The binder covers a patch of strands and adjoining loops, with exposed aromatic, aliphatic and polar side chains, on a fibronectin type III domain-containing protein from Nitrosopumilus.

Target sequence: MLFTLVVILNFDDVHAQPLQEVNADVIEFDGTFATVKISWNDNGASYYKVGCVSCMPNLSDTTTENLMVLANVASFADGNALLYVIAYDDADEIISAKQVMVKLK

Starting design, an 88-residue minibinder: DPFSLSNLRIYINFLLDVIRENNASPALILQLVSEDMKKVLRKFYKKHGKEADEFLKKFFEENGKKLSPKKRKYLKEVLKEIREIMKQ

Predicted complex (target, then binder):
Amino acid sequence: MLFTLVVILNFDDVHAQPLQEVNADVIEFDGTFATVKISWNDNGASYYKVGCVSCMPNLSDTTTENLMVLANVASFADGNALLYVIAYDDADEIISAKQVMVKLK
Amino acid sequence: DPFSLSNLRIYINFLLDVIRENNASPALILQLVSEDMKKVLRKFYKKHGKEADEFLKKFFEENGKKLSPKKRKYLKEVLKEIREIMKQ
């Protein structure tokens, strides 16, 4: 039933693909701060904003690549960092967004 | 305390910042609420109960009046959904 609705919603529209394959890998962790590699699918966006909810002030970082390495990532809750990717079109409008939670270990 | 109201405020401020800086509908904003984050929101409600609900109402009262009418409506819709999620 659910997959049928998804097929209907994907009818031939030249629509940006949703952010669905957002992965976060902790490269380094010193007990308080981590370096995290975030990667995602090419969804047809012009650029991305990538950040960390608990890591003030990261909302201004952008990239045209499908990957970013964030330093100084801190826990949001219970040892988990809360990371996000926001995809924008060439008119600076959000076309997709995804949040992932990663255990800092 | 990982489920303090201060941490809830941090997350809700993030959503508010996205609303302020963009012209995204509530549906797009709510894509920033992952399944894992829904579990965390329910833990906030389990710990704080009605106090978490009142906190979000007060947050709207304090921050909504600083927004354009359109963005105020968006914040109201987003916070309503967050409160519904917390209670699941």

Every structure and binding verdict here comes from prediction, and nothing has been measured.

At the start, the binder's first helix lies against target Val53, Phe76, Leu82 and Tyr84. The following loop and second helix cover target Ile86, Tyr88, Ile94 and Ala97, and the third helix reaches target Gln99 and Met101. All edits are to the binder, and each candidate is made from the best design so far and compared with it.

Q: Does leucine in place of Met37 weaken the interaction with the target?

A: Yes, the prediction is much weaker binding. Met37, in the third helix, rests against target Phe76, Leu82 and Gln99, whereas the leucine candidate cannot be placed reliably. The starting design stays.

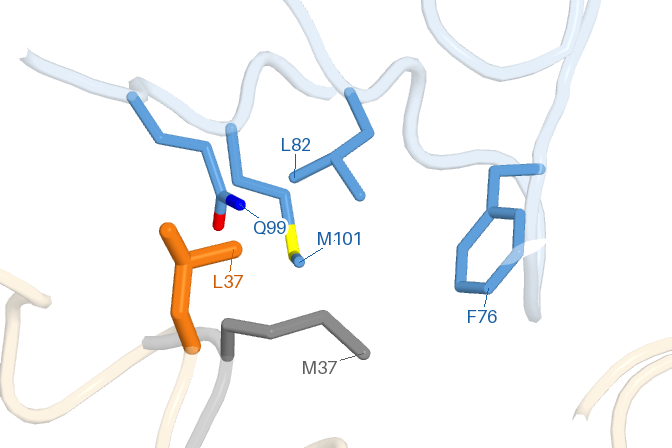
Leucine (orange) in place of Met37 (gray), overlaid on the earlier pose, with target Phe76, Leu82, Gln99 and Met101 in blue. The close-ups each come from a single predicted structure, whose polar contacts are dashed; the text counts only contacts that most of the models share.

Q: Would glutamine in place of Leu32 make binding weaker or stronger?

A: Much weaker, the prediction says. Leu32, in the second helix, touches target Ile86 and Ala97, and its backbone hydrogen-bonds to target Gln99. Glutamine yields no dependable pose, perhaps because a polar amide suits that nonpolar patch poorly.

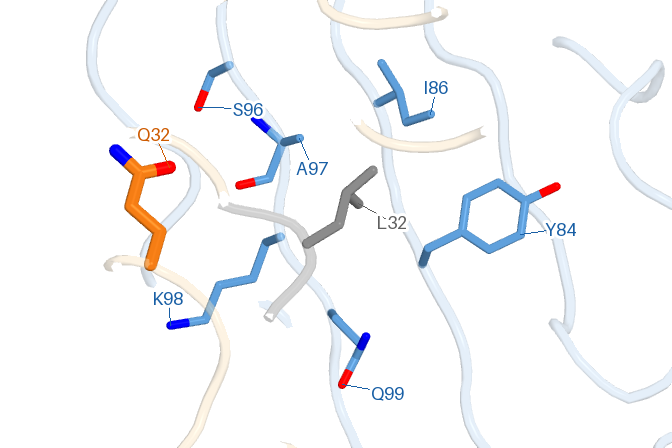
Glutamine in place of Leu32, overlaid on the earlier pose near target Ile86, Ala97 and Gln99.

Q: With glutamate in place of Asn22, does the binder bind more or less avidly?

A: Far less avidly, as modelled. Like the loop's asparagine, glutamate hydrogen-bonds to target Tyr88 and lies against it and Ile94, and it adds a salt bridge to target Lys49. However, binder Ala24 and Leu32 lose target Ile94 and Ile86 respectively, and binder Ser34 loses its hydrogen bond to target Gln99. These losses may outweigh the charge pair.

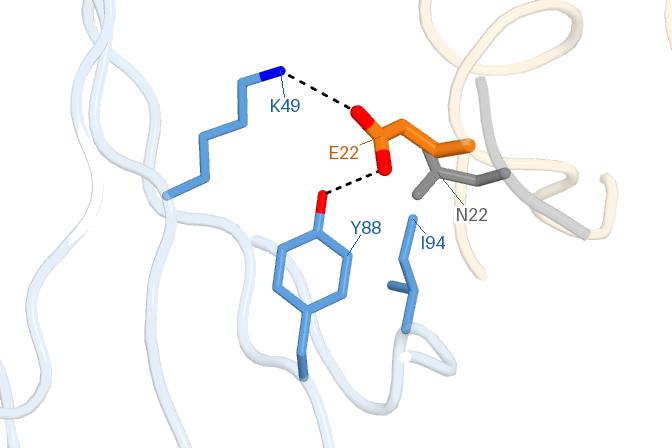
Glutamate in place of Asn22, with target Lys49, Tyr88 and Ile94.

Q: How does proline in place of Phe14, with isoleucine in place of Gln31, rate for binding?

A: Very harmful by prediction, leaving no trustworthy pose. Phe14 covers target Val53 and Tyr84, while Gln31 hydrogen-bonds to the backbone of target Ala97. Proline tends to break helices and isoleucine's side chain cannot hydrogen-bond, so either edit could be responsible.

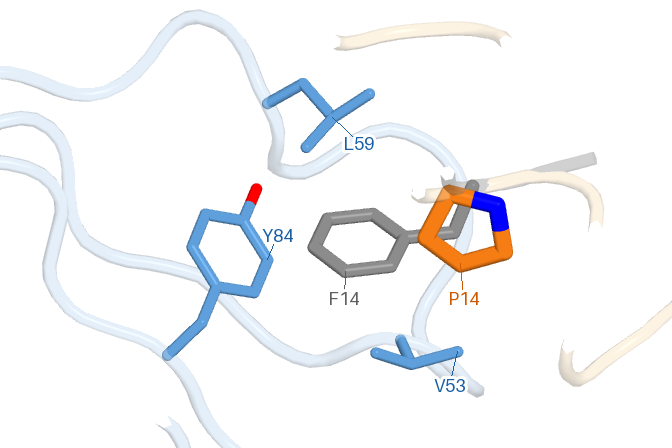
Proline in place of Phe14, overlaid on the earlier pose near target Val53, Leu59 and Tyr84.

Q: Do tryptophans in place of Asn22 and Val40 weaken the interaction?

A: Yes, the computed interaction weakens sharply. Asn22 hydrogen-bonds to target Tyr88, and Val40, in the third helix, touches target Met101. With both enlarged, the binder's placement becomes uncertain. Crowding is plausible, but neither edit is tested alone.

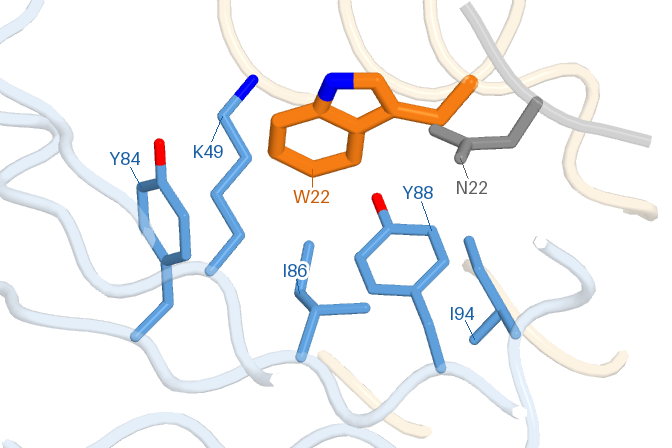
Tryptophan in place of Asn22, with target Lys49, Tyr88 and Ile94.

Q: Would valine in place of Ile29 make binding weaker or stronger?

A: Far weaker is the expectation, and no reliable complex emerges. Ile29, in the second helix, has no steady contact with the target, so contacts do not explain this. It may support the binder's own fold.

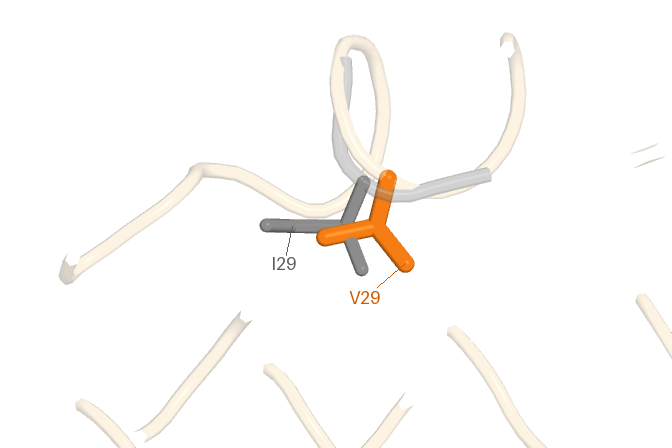
Valine in place of Ile29, with no target residue close enough to draw.

Q: With isoleucine in place of Asp36, is binding more or less avid?

A: Much less avid, according to the prediction. Asp36 lies against target Met101 near the start of the third helix. Although isoleucine might seem a good partner for methionine, the candidate has no convincing pose.

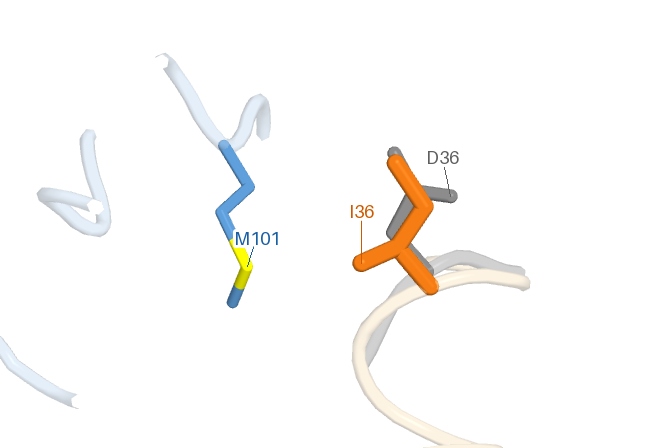
Isoleucine in place of Asp36, beside target Met101.

Q: How does asparagine in place of Asp36 rate?

A: Strongly harmful to modelled binding. The steady contact with target Met101 disappears, and binder Leu28 and Leu32 lose target Ile94 and Ile86 respectively. Both replacements for Asp36 remove a negative charge, which may help stabilize the start of its helix.

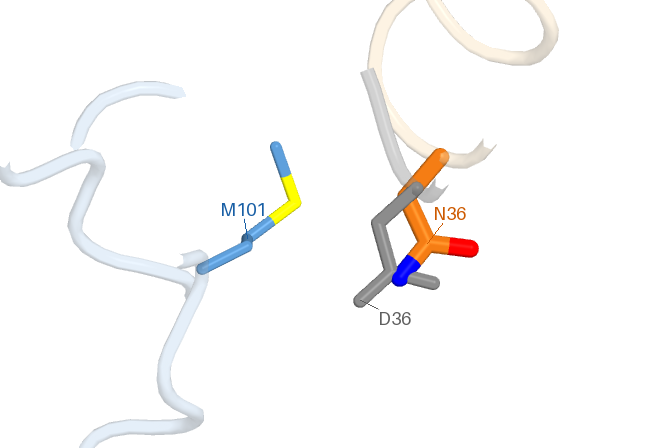
Asparagine in place of Asp36, beside target Met101.

Q: Does isoleucine in place of Val33 weaken the interaction?

A: Yes, predicted binding falls steeply, and the pose is unresolved. Val33, in the loop after the second helix, only grazes target Gln99, which hardly explains so large an effect.

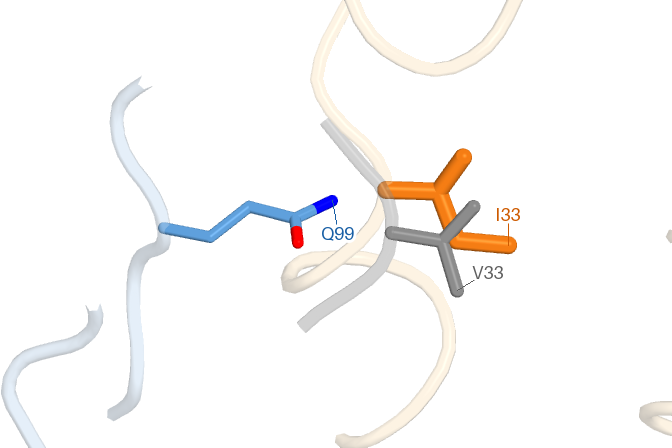
Isoleucine in place of Val33, beside target Gln99.

Q: Would tryptophan in place of Leu32 make binding weaker or stronger?

A: Much weaker, as computed. Leucine fits against target Ile86 and Ala97, but the tryptophan candidate finds no settled position. Its double ring may be too bulky, suggesting that shape matters here as well as nonpolar character.

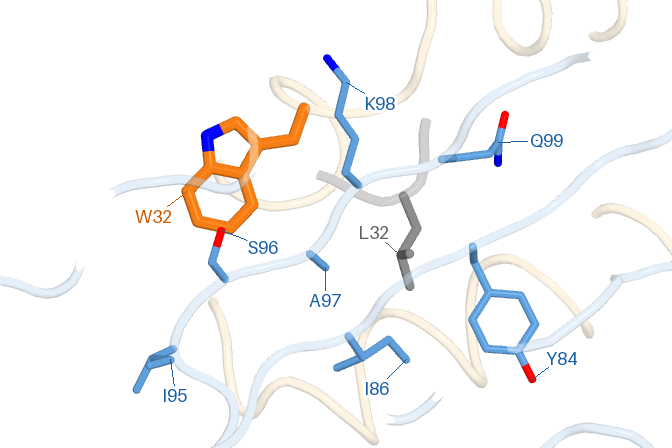
Tryptophan in place of Leu32, overlaid on the earlier pose near target Ile86, Ala97 and Gln99.

Q: With isoleucine in place of Phe14, does the binder bind more or less avidly?

A: Far less avidly by prediction, with no dependable pose. Isoleucine is still hydrophobic, but probably cannot reproduce the fit of this first-helix ring against target Val53 and Tyr84.

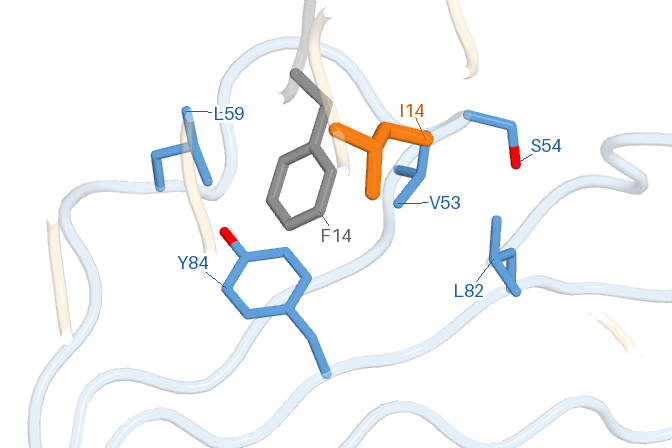
Isoleucine in place of Phe14, overlaid on the earlier pose near target Val53, Leu82 and Tyr84.

Q: How does threonine in place of Ser4 rate?

A: Beneficial to predicted binding, and Thr4 is carried forward. Neither residue in this opening loop touches the target steadily, so the effect is probably indirect. Binder Asp1 gains a backbone-to-backbone hydrogen bond with target Asp78, and binder Phe3 and Asn7 settle against target Phe76. In exchange, binder Pro2, Tyr11 and Met37 lose target Ala77, Phe76 and Gln99 respectively.

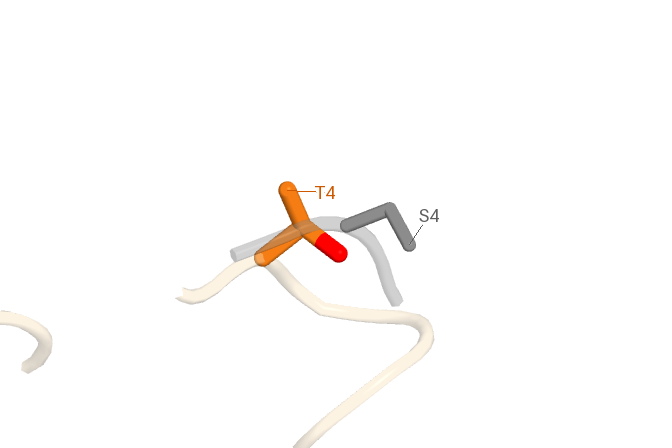
Threonine in place of Ser4, with no target residue close enough to draw.

Q: Does phenylalanine in place of Leu32 weaken the interaction?

A: Yes, greatly, as modelled. The ring keeps leucine's contacts with target Ile86 and Ala97 and also reaches Gln99. Yet binder Gln31 loses its hold on target Ala97, and binder Ser34 its hydrogen bond to target Gln99. The larger side chain seems to displace its neighbours.

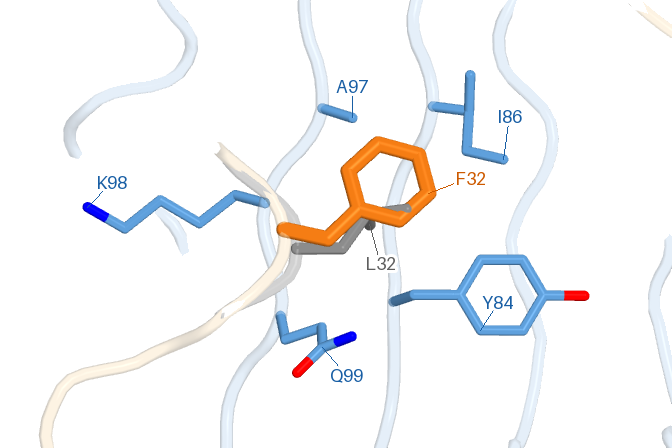
Phenylalanine in place of Leu32, with target Ile86, Ala97 and Gln99.

Q: Would serine in place of Leu28 make binding weaker or stronger?

A: Much weaker, by prediction. Leu28, in the second helix, leans on target Ile94, while small, polar serine makes no lasting contact. Binder Ala24 also loses that isoleucine, and binder Gln31 loses hydrogen bonds to target Ser96 and Ala97. Nonpolar bulk here probably anchors the surrounding stretch.

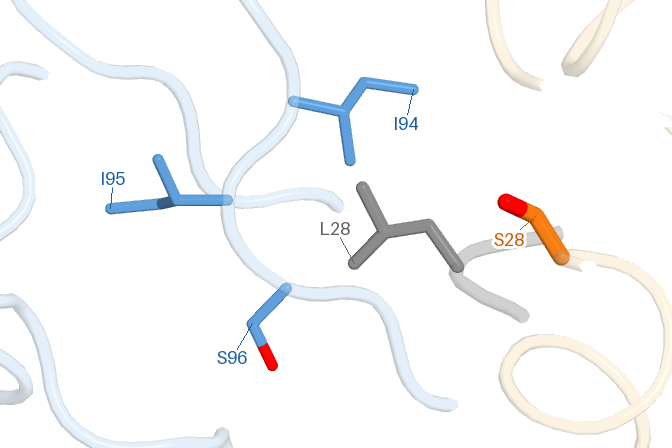
Serine in place of Leu28, with target Ile94, Ile95 and Ser96.

Q: With isoleucine in place of Asn7 and leucine in place of Phe14, is binding more or less avid?

A: It is expected to be far less avid, and the pose is uncertain. The edits remove both the amide that hydrogen-bonds to the backbone of target Phe76 and the ring covering target Val53 and Tyr84. Their effects cannot be separated.

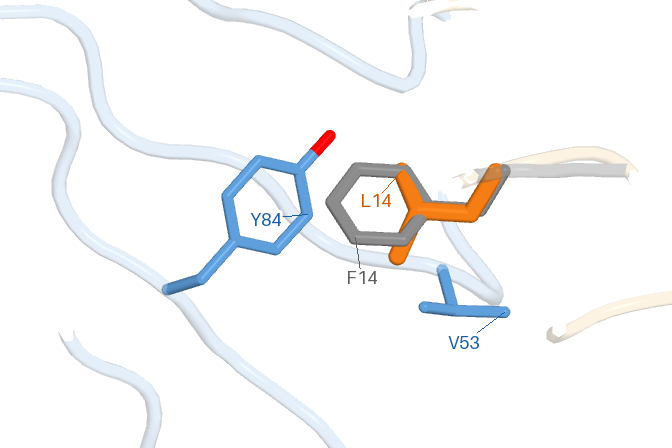
Leucine in place of Phe14, with target Val53 and Tyr84.

Q: How does isoleucine in place of Leu28 rate?

A: Beneficial to computed binding, so Ile28 joins Thr4 in the best design so far. Unlike serine, isoleucine preserves the nonpolar contact with target Ile94, although binder Gln31 loses its hydrogen bond to target Ser96. Different branching may fit better, but the contacts do not explain the gain.

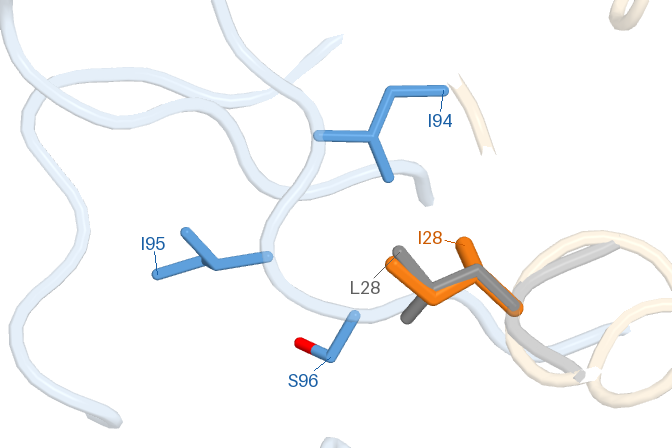
Isoleucine in place of Leu28, with target Ile94, Ile95 and Ser96.

Q: Does tryptophan in place of Phe14 weaken the interaction?

A: Yes, the predicted loss is large. Tryptophan still meets target Val53 and Tyr84, and binder Tyr11 even gains contact and a hydrogen bond with target Gln99. The contacts leave this unexplained, though being aromatic is apparently not enough.

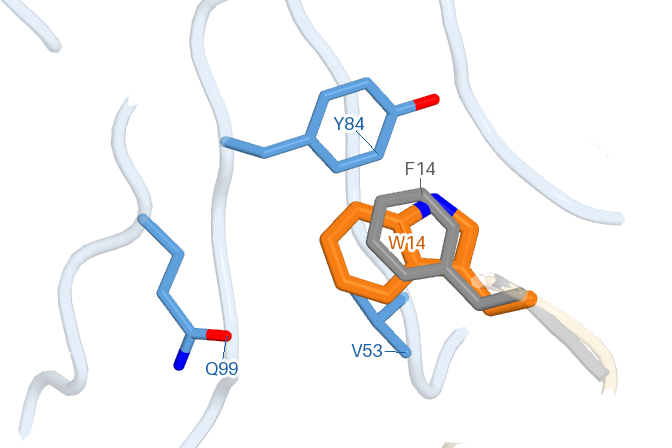
Tryptophan in place of Phe14, with target Val53, Tyr84 and Gln99.

Q: Would tyrosine in place of Leu32, with asparagine in place of Met37, make binding weaker or stronger?

A: Far weaker, as modelled, with no reliable placement. Leu32 now touches target Ala97 and Lys98, and Met37 touches target Leu82 and Met101. Extra bulk at the first site or polarity at the second could be the cause.

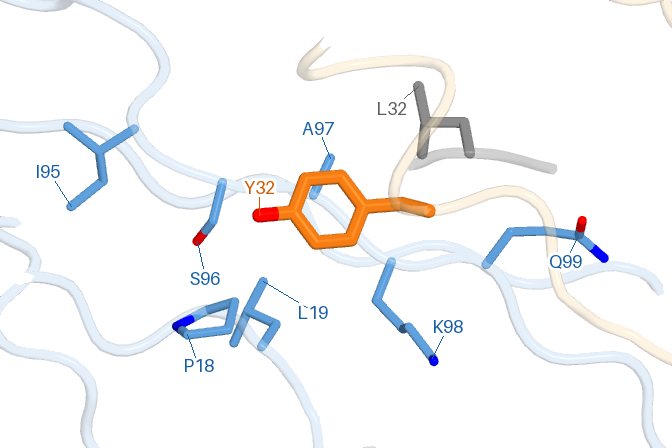
Tyrosine in place of Leu32, overlaid on the earlier pose near target Ala97, Lys98 and Gln99.

Q: With aspartate in place of Asn7 and leucine in place of Met37, does the binder bind more or less avidly?

A: More avidly, the prediction suggests, and both edits are kept. Asp7 still lies against target Phe76, but the hydrogen bond moves from that residue's backbone to that of target Ala77. Leu37 retains target Leu82 and Met101 and adds Gln99. Binder Ile10 gains target Val53, and binder Leu32 trades target Lys98 for Ile86. Since Leu37 alone fares badly in the starting design, its effect may depend on Thr4, Asp7 or Ile28, and neither new edit can take sole credit.

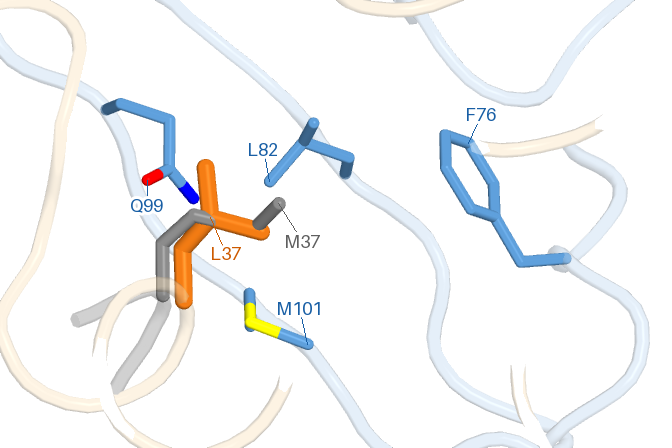
Leucine in place of Met37, with target Phe76, Leu82, Gln99 and Met101.

The best design overall carries Thr4, Asp7, Ile28 and Leu37. It is predicted to bind far better than the start, with a confidently modelled interface.

Final sequence: DPFTLSDLRIYINFLLDVIRENNASPAIILQLVSEDLKKVLRKFYKKHGKEADEFLKKFFEENGKKLSPKKRKYLKEVLKEIREIMKQ

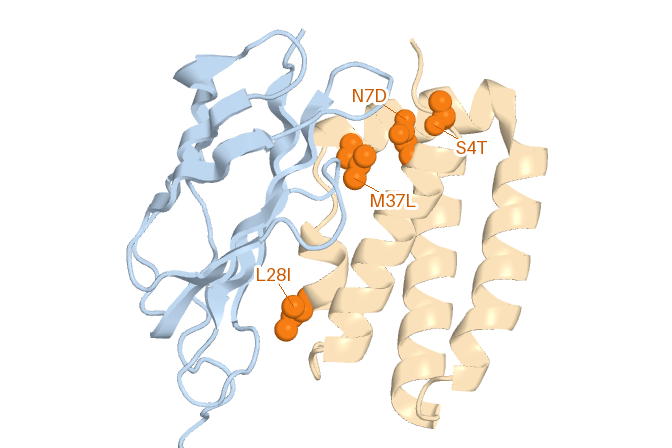
The whole final complex, with the target pale blue, the binder pale orange and side chains that differ from the start as orange spheres.

The predictions favor closely fitted hydrophobic side chains across this target's surface. These are binder Phe14 on target Val53 and Tyr84, binder Ile28 on target Ile94, and binder Leu32 on target Ile86 and Ala97. Binder position 37 offers a nonpolar side chain to target Leu82 and Met101, with leucine favored only alongside the other retained edits.

Around them, the favored design makes hydrogen bonds from binder Asp7 and Gln31 to the target backbone at Ala77 and Ala97, from binder Asn22 to target Tyr88, and from binder Ser34 to target Gln99. Binder Thr4 appears to help its neighbours cover target Phe76.

In the binder, the predictions argue against larger or polar residues at 32, serine at 28, glutamate at 22, and every tested replacement of Phe14 or Asp36. Even conservative edits at Ile29 and Val33 are costly despite little or no target contact, and an added contact is no guarantee of better predicted binding.